Designing a nanobody against an HTH cro/C1-type protein

How does a binder grip a surface where asparagine amides, exposed backbone and charged groups are interspersed with small nonpolar patches? Polar groups need new hydrogen-bond partners when they lose water, while nonpolar patches need side chains of matching shape. Our target, an HTH cro/C1-type domain-containing protein from the Terrabacteria group, poses both problems. Every structure and binding change here is a computational prediction rather than an experimental observation.

Target sequence: MSKVYLKKLGKNIRNARINNGLSQEKLAELIGKTRNYVGMVERAELNVSVKSLFDFAKVLNVEPKEFFEF

Starting nanobody: QVQLQESGGGVVGPGGSLRLACAFSGRGAGNFNMAWFRQTPGEERDFVAAIRAGDGLLSYGDFVEGRFTITRDNAKNTVNLQMNFLKPEDTADYYCAALRLLRIRNQQRYWGQGTQVTVSS

Co-folded model of the target and the binder:
Amino acid sequence: MSKVYLKKLGKNIRNARINNGLSQEKLAELIGKTRNYVGMVERAELNVSVKSLFDFAKVLNVEPKEFFEF
Amino acid sequence: QVQLQESGGGVVGPGGSLRLACAFSGRGAGNFNMAWFRQTPGEERDFVAAIRAGDGLLSYGDFVEGRFTITRDNAKNTVNLQMNFLKPEDTADYYCAALRLLRIRNQQRYWGQGTQVTVSS
């Protein structure tokens, strides 16, 4: 159940990153995480924290609620 | 509407160099992040490099390993990819892209037609 939503959330983050013209490595740098962490979030291989979602939103210039618009 | 046209692809030996160019046009083209992707048959497009509008922030895919350099010439409306030390694994169709995020549900991606790069011994 929640895995399906985590996959949709990860896809929204990945697409927002790409459209911002950022590599996973550069996005990770901007939020103080590793490239592997960003990759795992995008692939729904971990349960991303709400704090990290706020950090992603700030760097990617979107409101956090937009990540949940499936 | 943004139009993109790639050029500069070709065949080179391992260790060789190529310079890809992308001419971009259309209203507001300066507001778009410019990027290069590559694709082999049957696979998703891989992120190669990008230069962000506004601040010029550079991004490169992991496999680039310092061998490629993206540059943008706003006066000529071109974005270039200098590729050095080419390997057979770099063989792919290379696509120029113009990218902008207005909202998660309003993302703009425009693609060129691609230019083939072949690295063969």

Numbering is sequential along each chain, not an antibody scheme. The binder's third complementarity-determining region, CDR3, covers the target helices carrying Asn19 and Glu66, while CDR2 and the framework meet the target loop from Gly21 to Ser23. Each variant is made from, and compared with, the working design, meaning the best so far.

1. What happens if we change alanine 53 to serine in CDR2 and leucine 101 to phenylalanine in CDR3? Result: The pair is predicted to impair binding severely. Binder Ala53 has no steady contact, whereas Leu101 rests against target Ala16, Asn19 and Val62. The variant cannot be placed reliably on the target, so contacts cannot tell us which substitution is responsible.

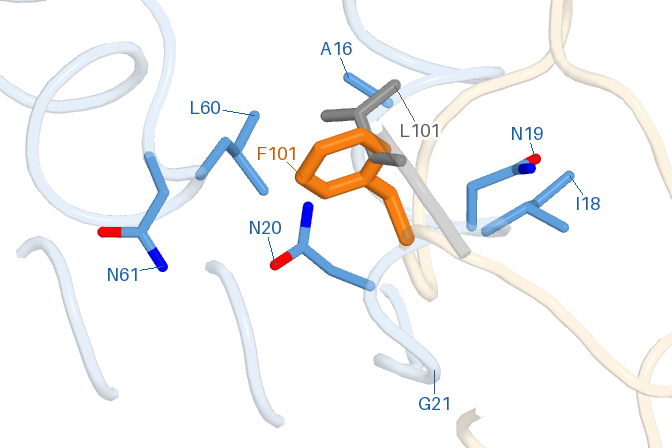
Leucine 101 to phenylalanine, laid onto the earlier design's pose, with the old side chain gray, the new one orange and target residues, including Ala16, Asn19 and Asn20, blue. In every panel, a dashed line is a polar contact in that particular model; the text goes by what most predictions agree on, which may be fewer bonds.

2. How do two conservative CDR3 substitutions fare, isoleucine 104 to leucine and arginine 109 to lysine? Result: They are predicted to weaken binding greatly. Position 104 trades target Val62 for Ala16. Binder Arg109 hydrogen-bonds to target Asn15 and Asn19 and lies against Ile18, but lysine merely touches Asn19. Lysine keeps the charge without arginine's branched array of donors, a plausible cause that this pair does not isolate.

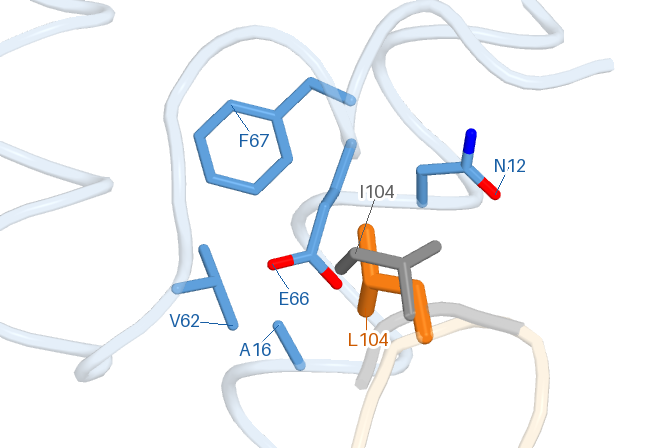
Isoleucine 104 to leucine, with target Asn12, Ala16, Val62, Glu66 and Phe67.

3. What about alanine 50 to leucine in CDR2, together with leucine 101 to isoleucine? Result: This variant is predicted to be strongly deleterious. Binder Ala50 sits against target Gly21, where leucine may not fit, and isoleucine moves the branch at 101 nearer the backbone. With no dependable bound structure, either explanation is conjecture.

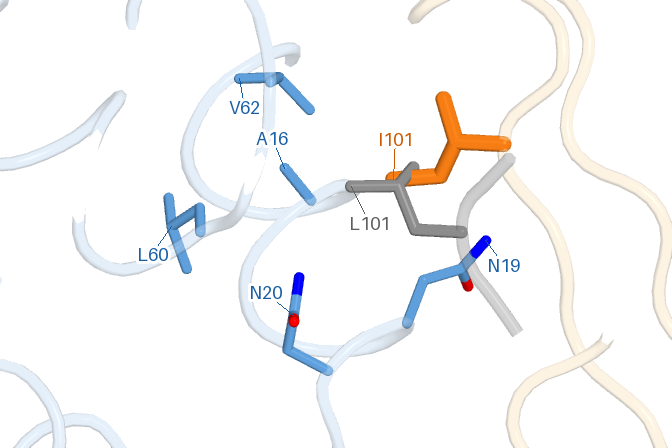
Leucine 101 to isoleucine, near target Ala16, Asn19 and Val62.

4. Suppose we combine arginine 103 to glutamine with isoleucine 104 to leucine, both in CDR3? Result: The combination is predicted to improve binding and becomes the working design. Binder Arg103 lies against target Glu66, which glutamine only grazes. Leu104 again exchanges target Val62 for Ala16, retaining Asn12, Phe67 and its backbone hydrogen bond to Glu66. Neither substitution earns sole credit, but suspicion in variant 2 now falls more heavily on the lysine.

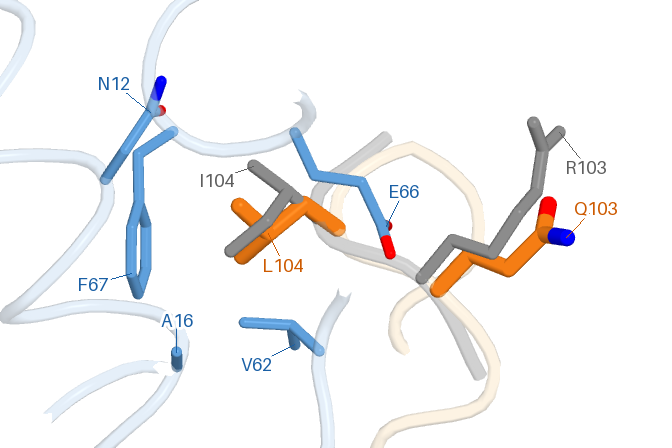
Isoleucine 104 to leucine and arginine 103 to glutamine, near target Ala16, Glu66 and Phe67.

5. What follows from leucine 99 to tyrosine and leucine 101 to lysine in CDR3? Result: Together they are predicted to impair binding sharply. Binder Leu99 covers target Ile18 and Asn19, and Leu101 covers Ala16 and Asn19. A bulky ring or a partly buried charge could disturb that fit, but the variant yields no trustworthy arrangement to inspect.

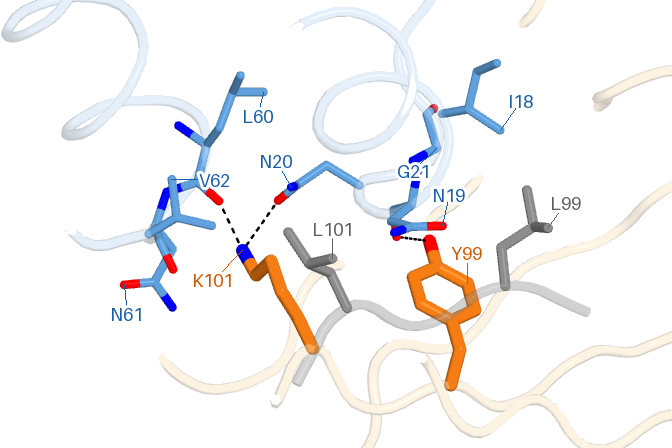
Leucine 101 to lysine and leucine 99 to tyrosine, near target Ile18, Asn19 and Val62.

6. Does changing glutamine 103 to serine matter? Result: It is predicted to strengthen binding, and serine joins the working design. Both residues only brush target Glu66, and binder Gln107 loses its packing against target Asn19. The contacts do not explain the gain.

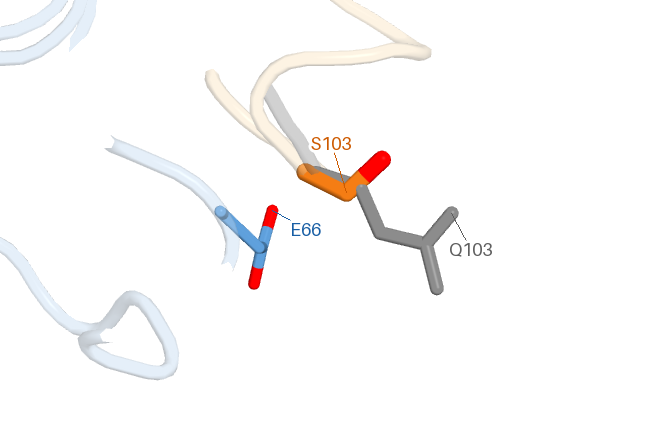
Glutamine 103 to serine, with target Glu66.

7. What should we expect from leucine 57 to methionine in CDR2 plus arginine 109 to asparagine? Result: The pair is predicted to be highly deleterious. Methionine keeps target Lys26 and adds Leu30. Asparagine still hydrogen-bonds to target Asn19 but gives up Asn15 and Ile18, while binder Leu101 loses target Val62. Shorter reach at 109 may outweigh the contacts gained, although the two effects are not separated.

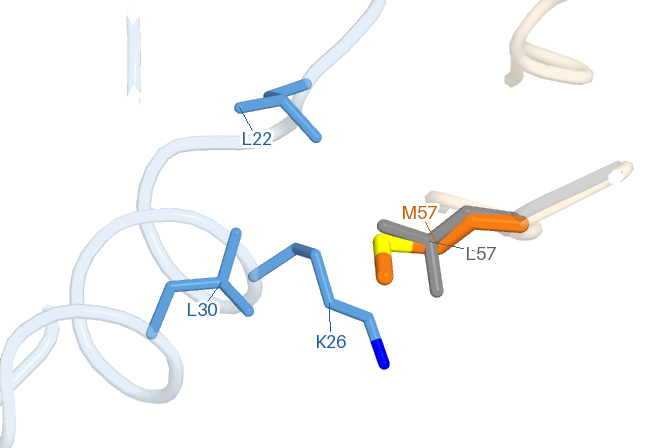
Leucine 57 to methionine, with target Leu22, Lys26 and Leu30.

8. And arginine 109 to tyrosine, alone? Result: Tyrosine is predicted to weaken binding greatly. The hydrogen bonds to target Asn15 and Asn19 disappear, and the ring finds no lasting contact. Read alongside lysine and asparagine, this suggests that arginine's length and multiple donors together let it bridge the target's amides.

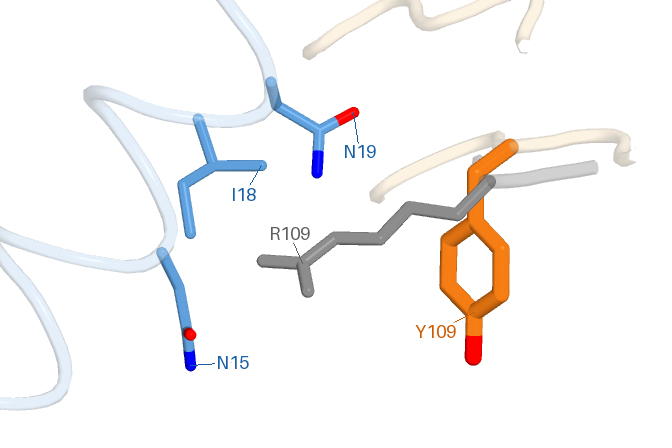
Arginine 109 to tyrosine, with target Asn15, Ile18 and Asn19.

9. What does leucine 101 to phenylalanine do by itself? Result: It is predicted to be roughly neutral, so leucine stays. The ring retains target Ala16, Asn19 and Val62 and adds Asn20, with a new hydrogen bond between its backbone and that of Asn19. However, binder Asn33 loses target Asn20, and binder Leu104 loses target Ala16, so gains and losses may cancel. Variant 1's outcome therefore probably involves its serine or the different sequence background.

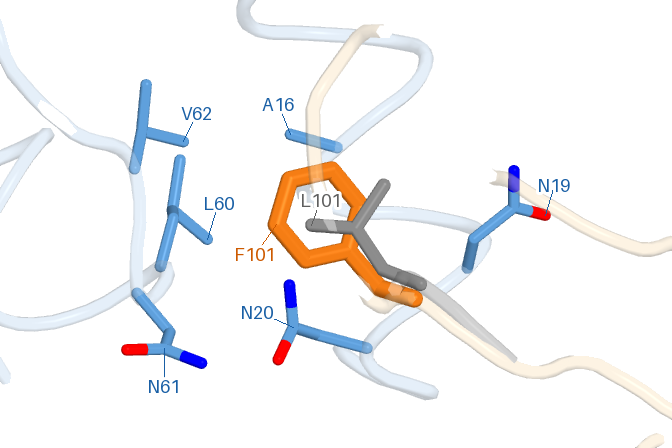
Leucine 101 to phenylalanine, near target Ala16, Asn19, Asn20 and Val62.

10. How about glutamine 107 to asparagine in CDR3? Result: This is predicted to leave binding about the same and is not kept. A hydrogen bond to target Asn19 gives way to simple packing, which suggests that this particular bond contributes little.

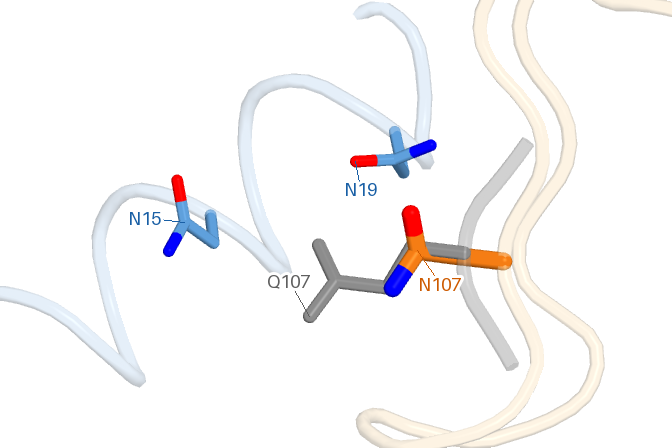
Glutamine 107 to asparagine, with target Asn15 and Asn19.

11. Where do leucine 101 to alanine and serine 103 to arginine take us? Result: They are predicted to impair binding severely. Alanine reaches target Asn19 but no longer Ala16 or Val62, and arginine scarcely meets Glu66. Uncovering the nonpolar patch is a likely cost, though undoing the earlier serine substitution may also contribute.

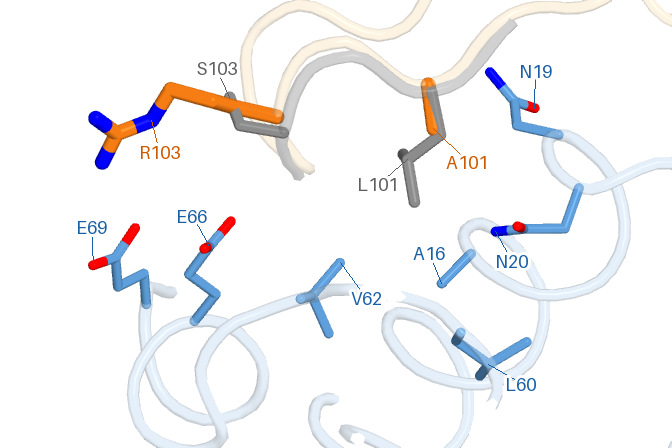
Leucine 101 to alanine and serine 103 to arginine, near target Ala16, Asn19, Val62 and Glu66.

12. What if leucine 101 to threonine accompanies arginine 109 to lysine? Result: The variant is predicted to be strongly deleterious. Small, polar threonine only skims the patch that leucine covers, and lysine again lacks the hydrogen bonds to target Asn15 and Asn19. Binder Phe47 also loses target Gly21 and Leu22. Either substitution, or both, could be responsible.

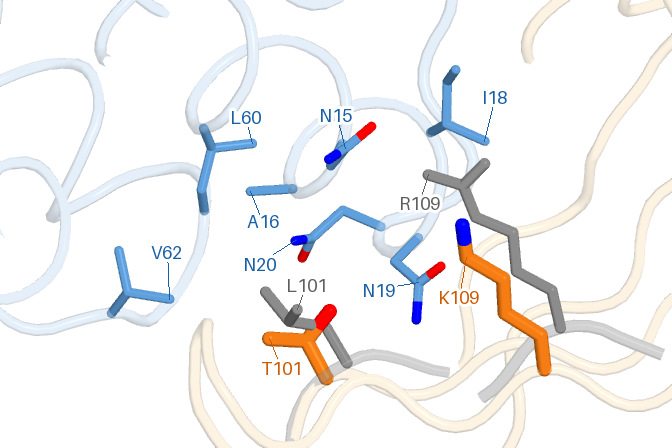
Leucine 101 to threonine and arginine 109 to lysine, near target Asn15, Ala16, Asn19 and Val62.

13. How does CDR3 respond to arginine 100 to phenylalanine? Result: The substitution is predicted to weaken binding. Binder Arg100 hydrogen-bonds to target Asn19 through its backbone, whereas phenylalanine hardly contacts that residue. A side chain can apparently matter by influencing where its backbone lies.

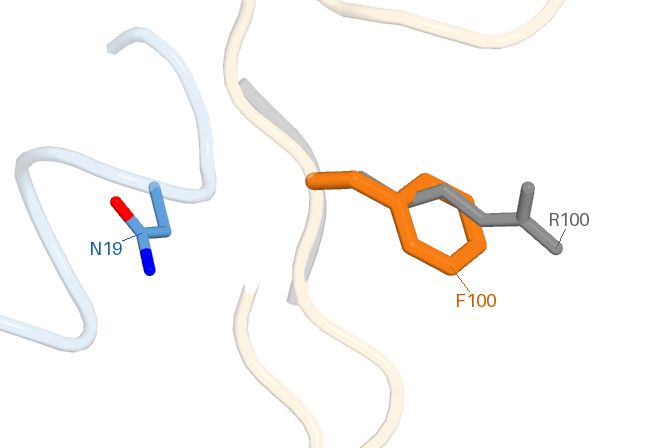
Arginine 100 to phenylalanine, with target Asn19.

14. What of asparagine 33 to phenylalanine in CDR1? Result: It is predicted to impair binding greatly. Binder Asn33 hydrogen-bonds to the backbone of target Asn19 and nestles against Asn20 and Gly21. A phenyl ring cannot make that bond and may crowd the site, though no reliable complex emerges to confirm this.

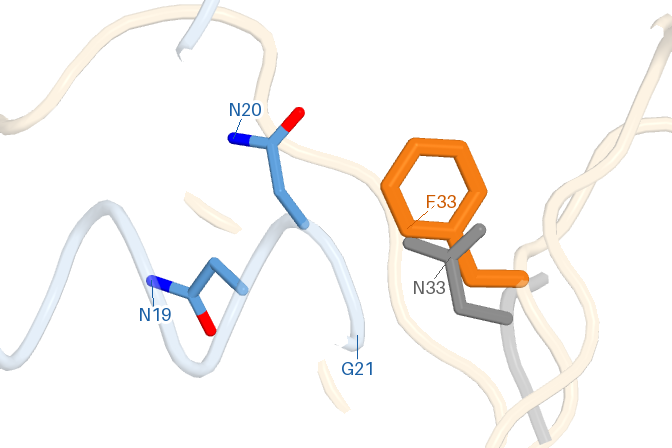
Asparagine 33 to phenylalanine, with target Asn19, Asn20 and Gly21.

15. What comes of changing glutamine 107 to leucine? Result: Leucine is predicted to be beneficial and enters the working design. It replaces the hydrogen bond to target Asn19 with packing against both Asn15 and Asn19, although binder Arg109 loses target Ile18. Since asparagine also forgoes that bond at little predicted cost, broader surface coverage may count for more here than polarity.

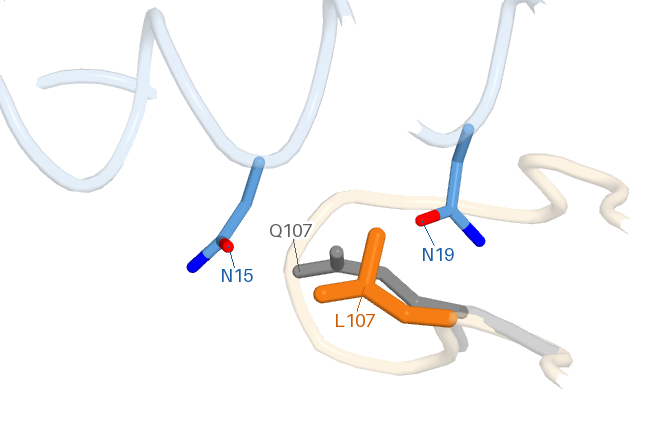
Glutamine 107 to leucine, with target Asn15 and Asn19.

16. How does serine 59 to aspartate in CDR2 turn out? Result: Aspartate is predicted to weaken binding sharply. Binder Ser59 hydrogen-bonds to the backbone of target Gly21 and Ser23. Aspartate bonds to Ser23 and reaches Lys26 but loses Gly21 and Leu22, and binder Phe47 and Tyr60 also lose contacts with this loop. A likely reason is that a hydroxyl both donates and accepts hydrogen bonds, while a carboxylate only accepts.

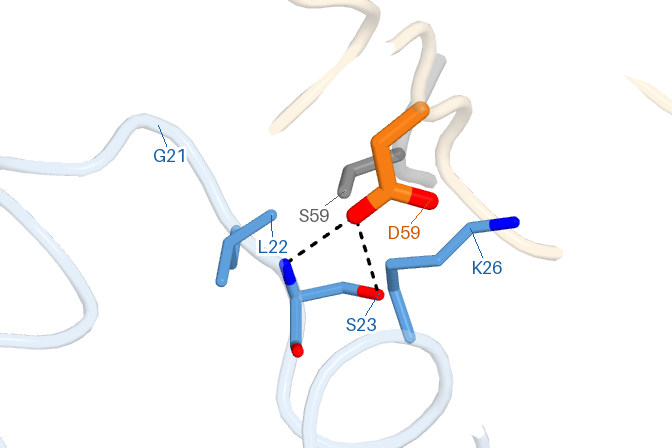
Serine 59 to aspartate, with target Gly21, Leu22, Ser23 and Lys26.

17. Next door in CDR2, what does leucine 58 to tyrosine bring? Result: It is predicted to be deleterious. Neither residue does more than graze target Lys26, but binder Ser59 loses its hydrogen bond to target Gly21. The harm therefore seems to pass through a neighbour.

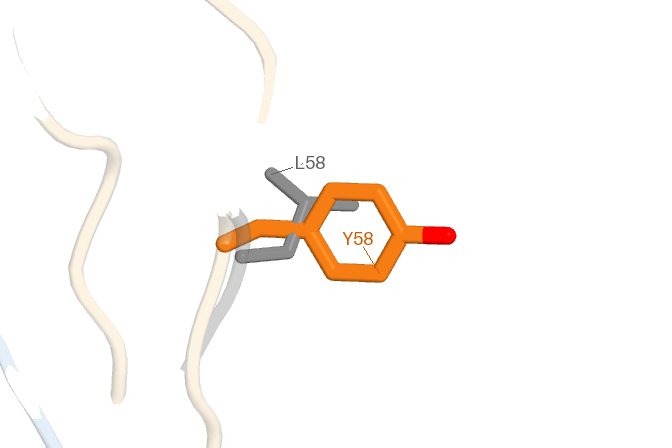
Leucine 58 to tyrosine, with no target residue close enough to draw.

18. What happens with leucine 99 to tyrosine on its own? Result: This substitution is predicted to impair binding severely. Leucine fits against target Ile18 and Asn19, while the tyrosine variant has no convincing placement, perhaps because the ring is too large. Tyrosine could thus account for variant 5, leaving the effect of lysine at 101 unresolved.

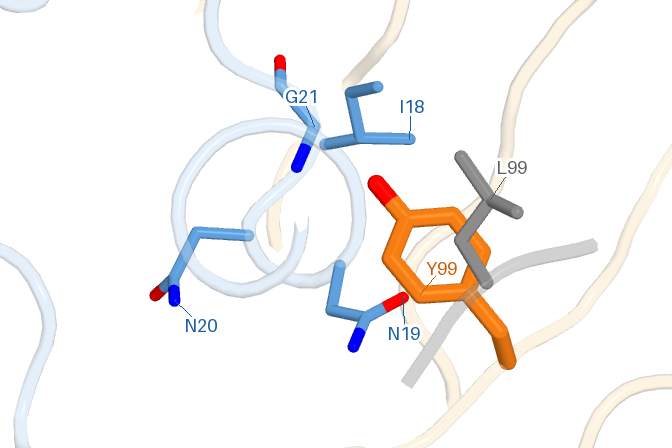
Leucine 99 to tyrosine, with target Ile18, Asn19, Asn20 and Gly21.

The best design overall is variant 15, carrying arginine 103 to serine, isoleucine 104 to leucine and glutamine 107 to leucine. Together these are predicted to strengthen binding greatly over the start, and the interface is modelled with confidence.

Final sequence: QVQLQESGGGVVGPGGSLRLACAFSGRGAGNFNMAWFRQTPGEERDFVAAIRAGDGLLSYGDFVEGRFTITRDNAKNTVNLQMNFLKPEDTADYYCAALRLLSLRNLQRYWGQGTQVTVSS

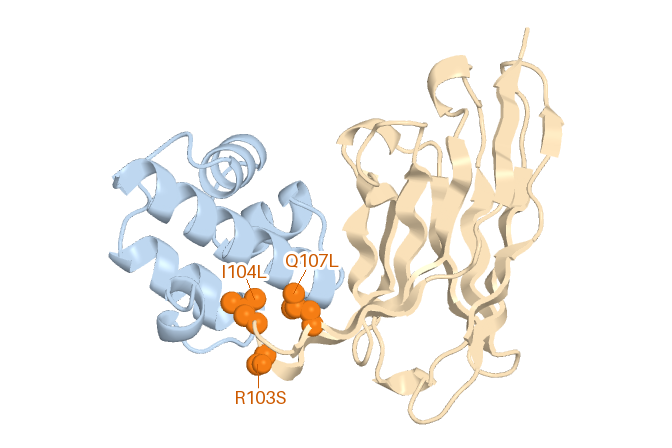
The whole final complex, with the target pale blue, the binder pale orange and the side chains that differ from the start as orange spheres.

So what does this target want from a binder? The predictions favor surrounding target Asn19 with hydrogen-bond partners: asparagine at binder position 33, the backbone at 100 and 108, and arginine at 109, which also reaches target Asn15. Around them they favor nonpolar packing, with leucines at 99, 101, 104 and 107, although phenylalanine serves about equally at 101. Serine is preferred at 103, for reasons the contacts leave open. Against the target's Gly21 to Ser23 loop, they favor a small hydroxyl at 59. Binder Phe47 also covers that loop, and binder Asp62 forms a salt bridge with target Arg35, but no variant tests either.

The predictions argue against replacing binder Arg109, placing aspartate at 59, or introducing the aromatic rings tried at 33, 58, 99 and 100. Small or polar residues at 101 and extra bulk at 50 also look unfavorable, though that evidence comes only from paired substitutions.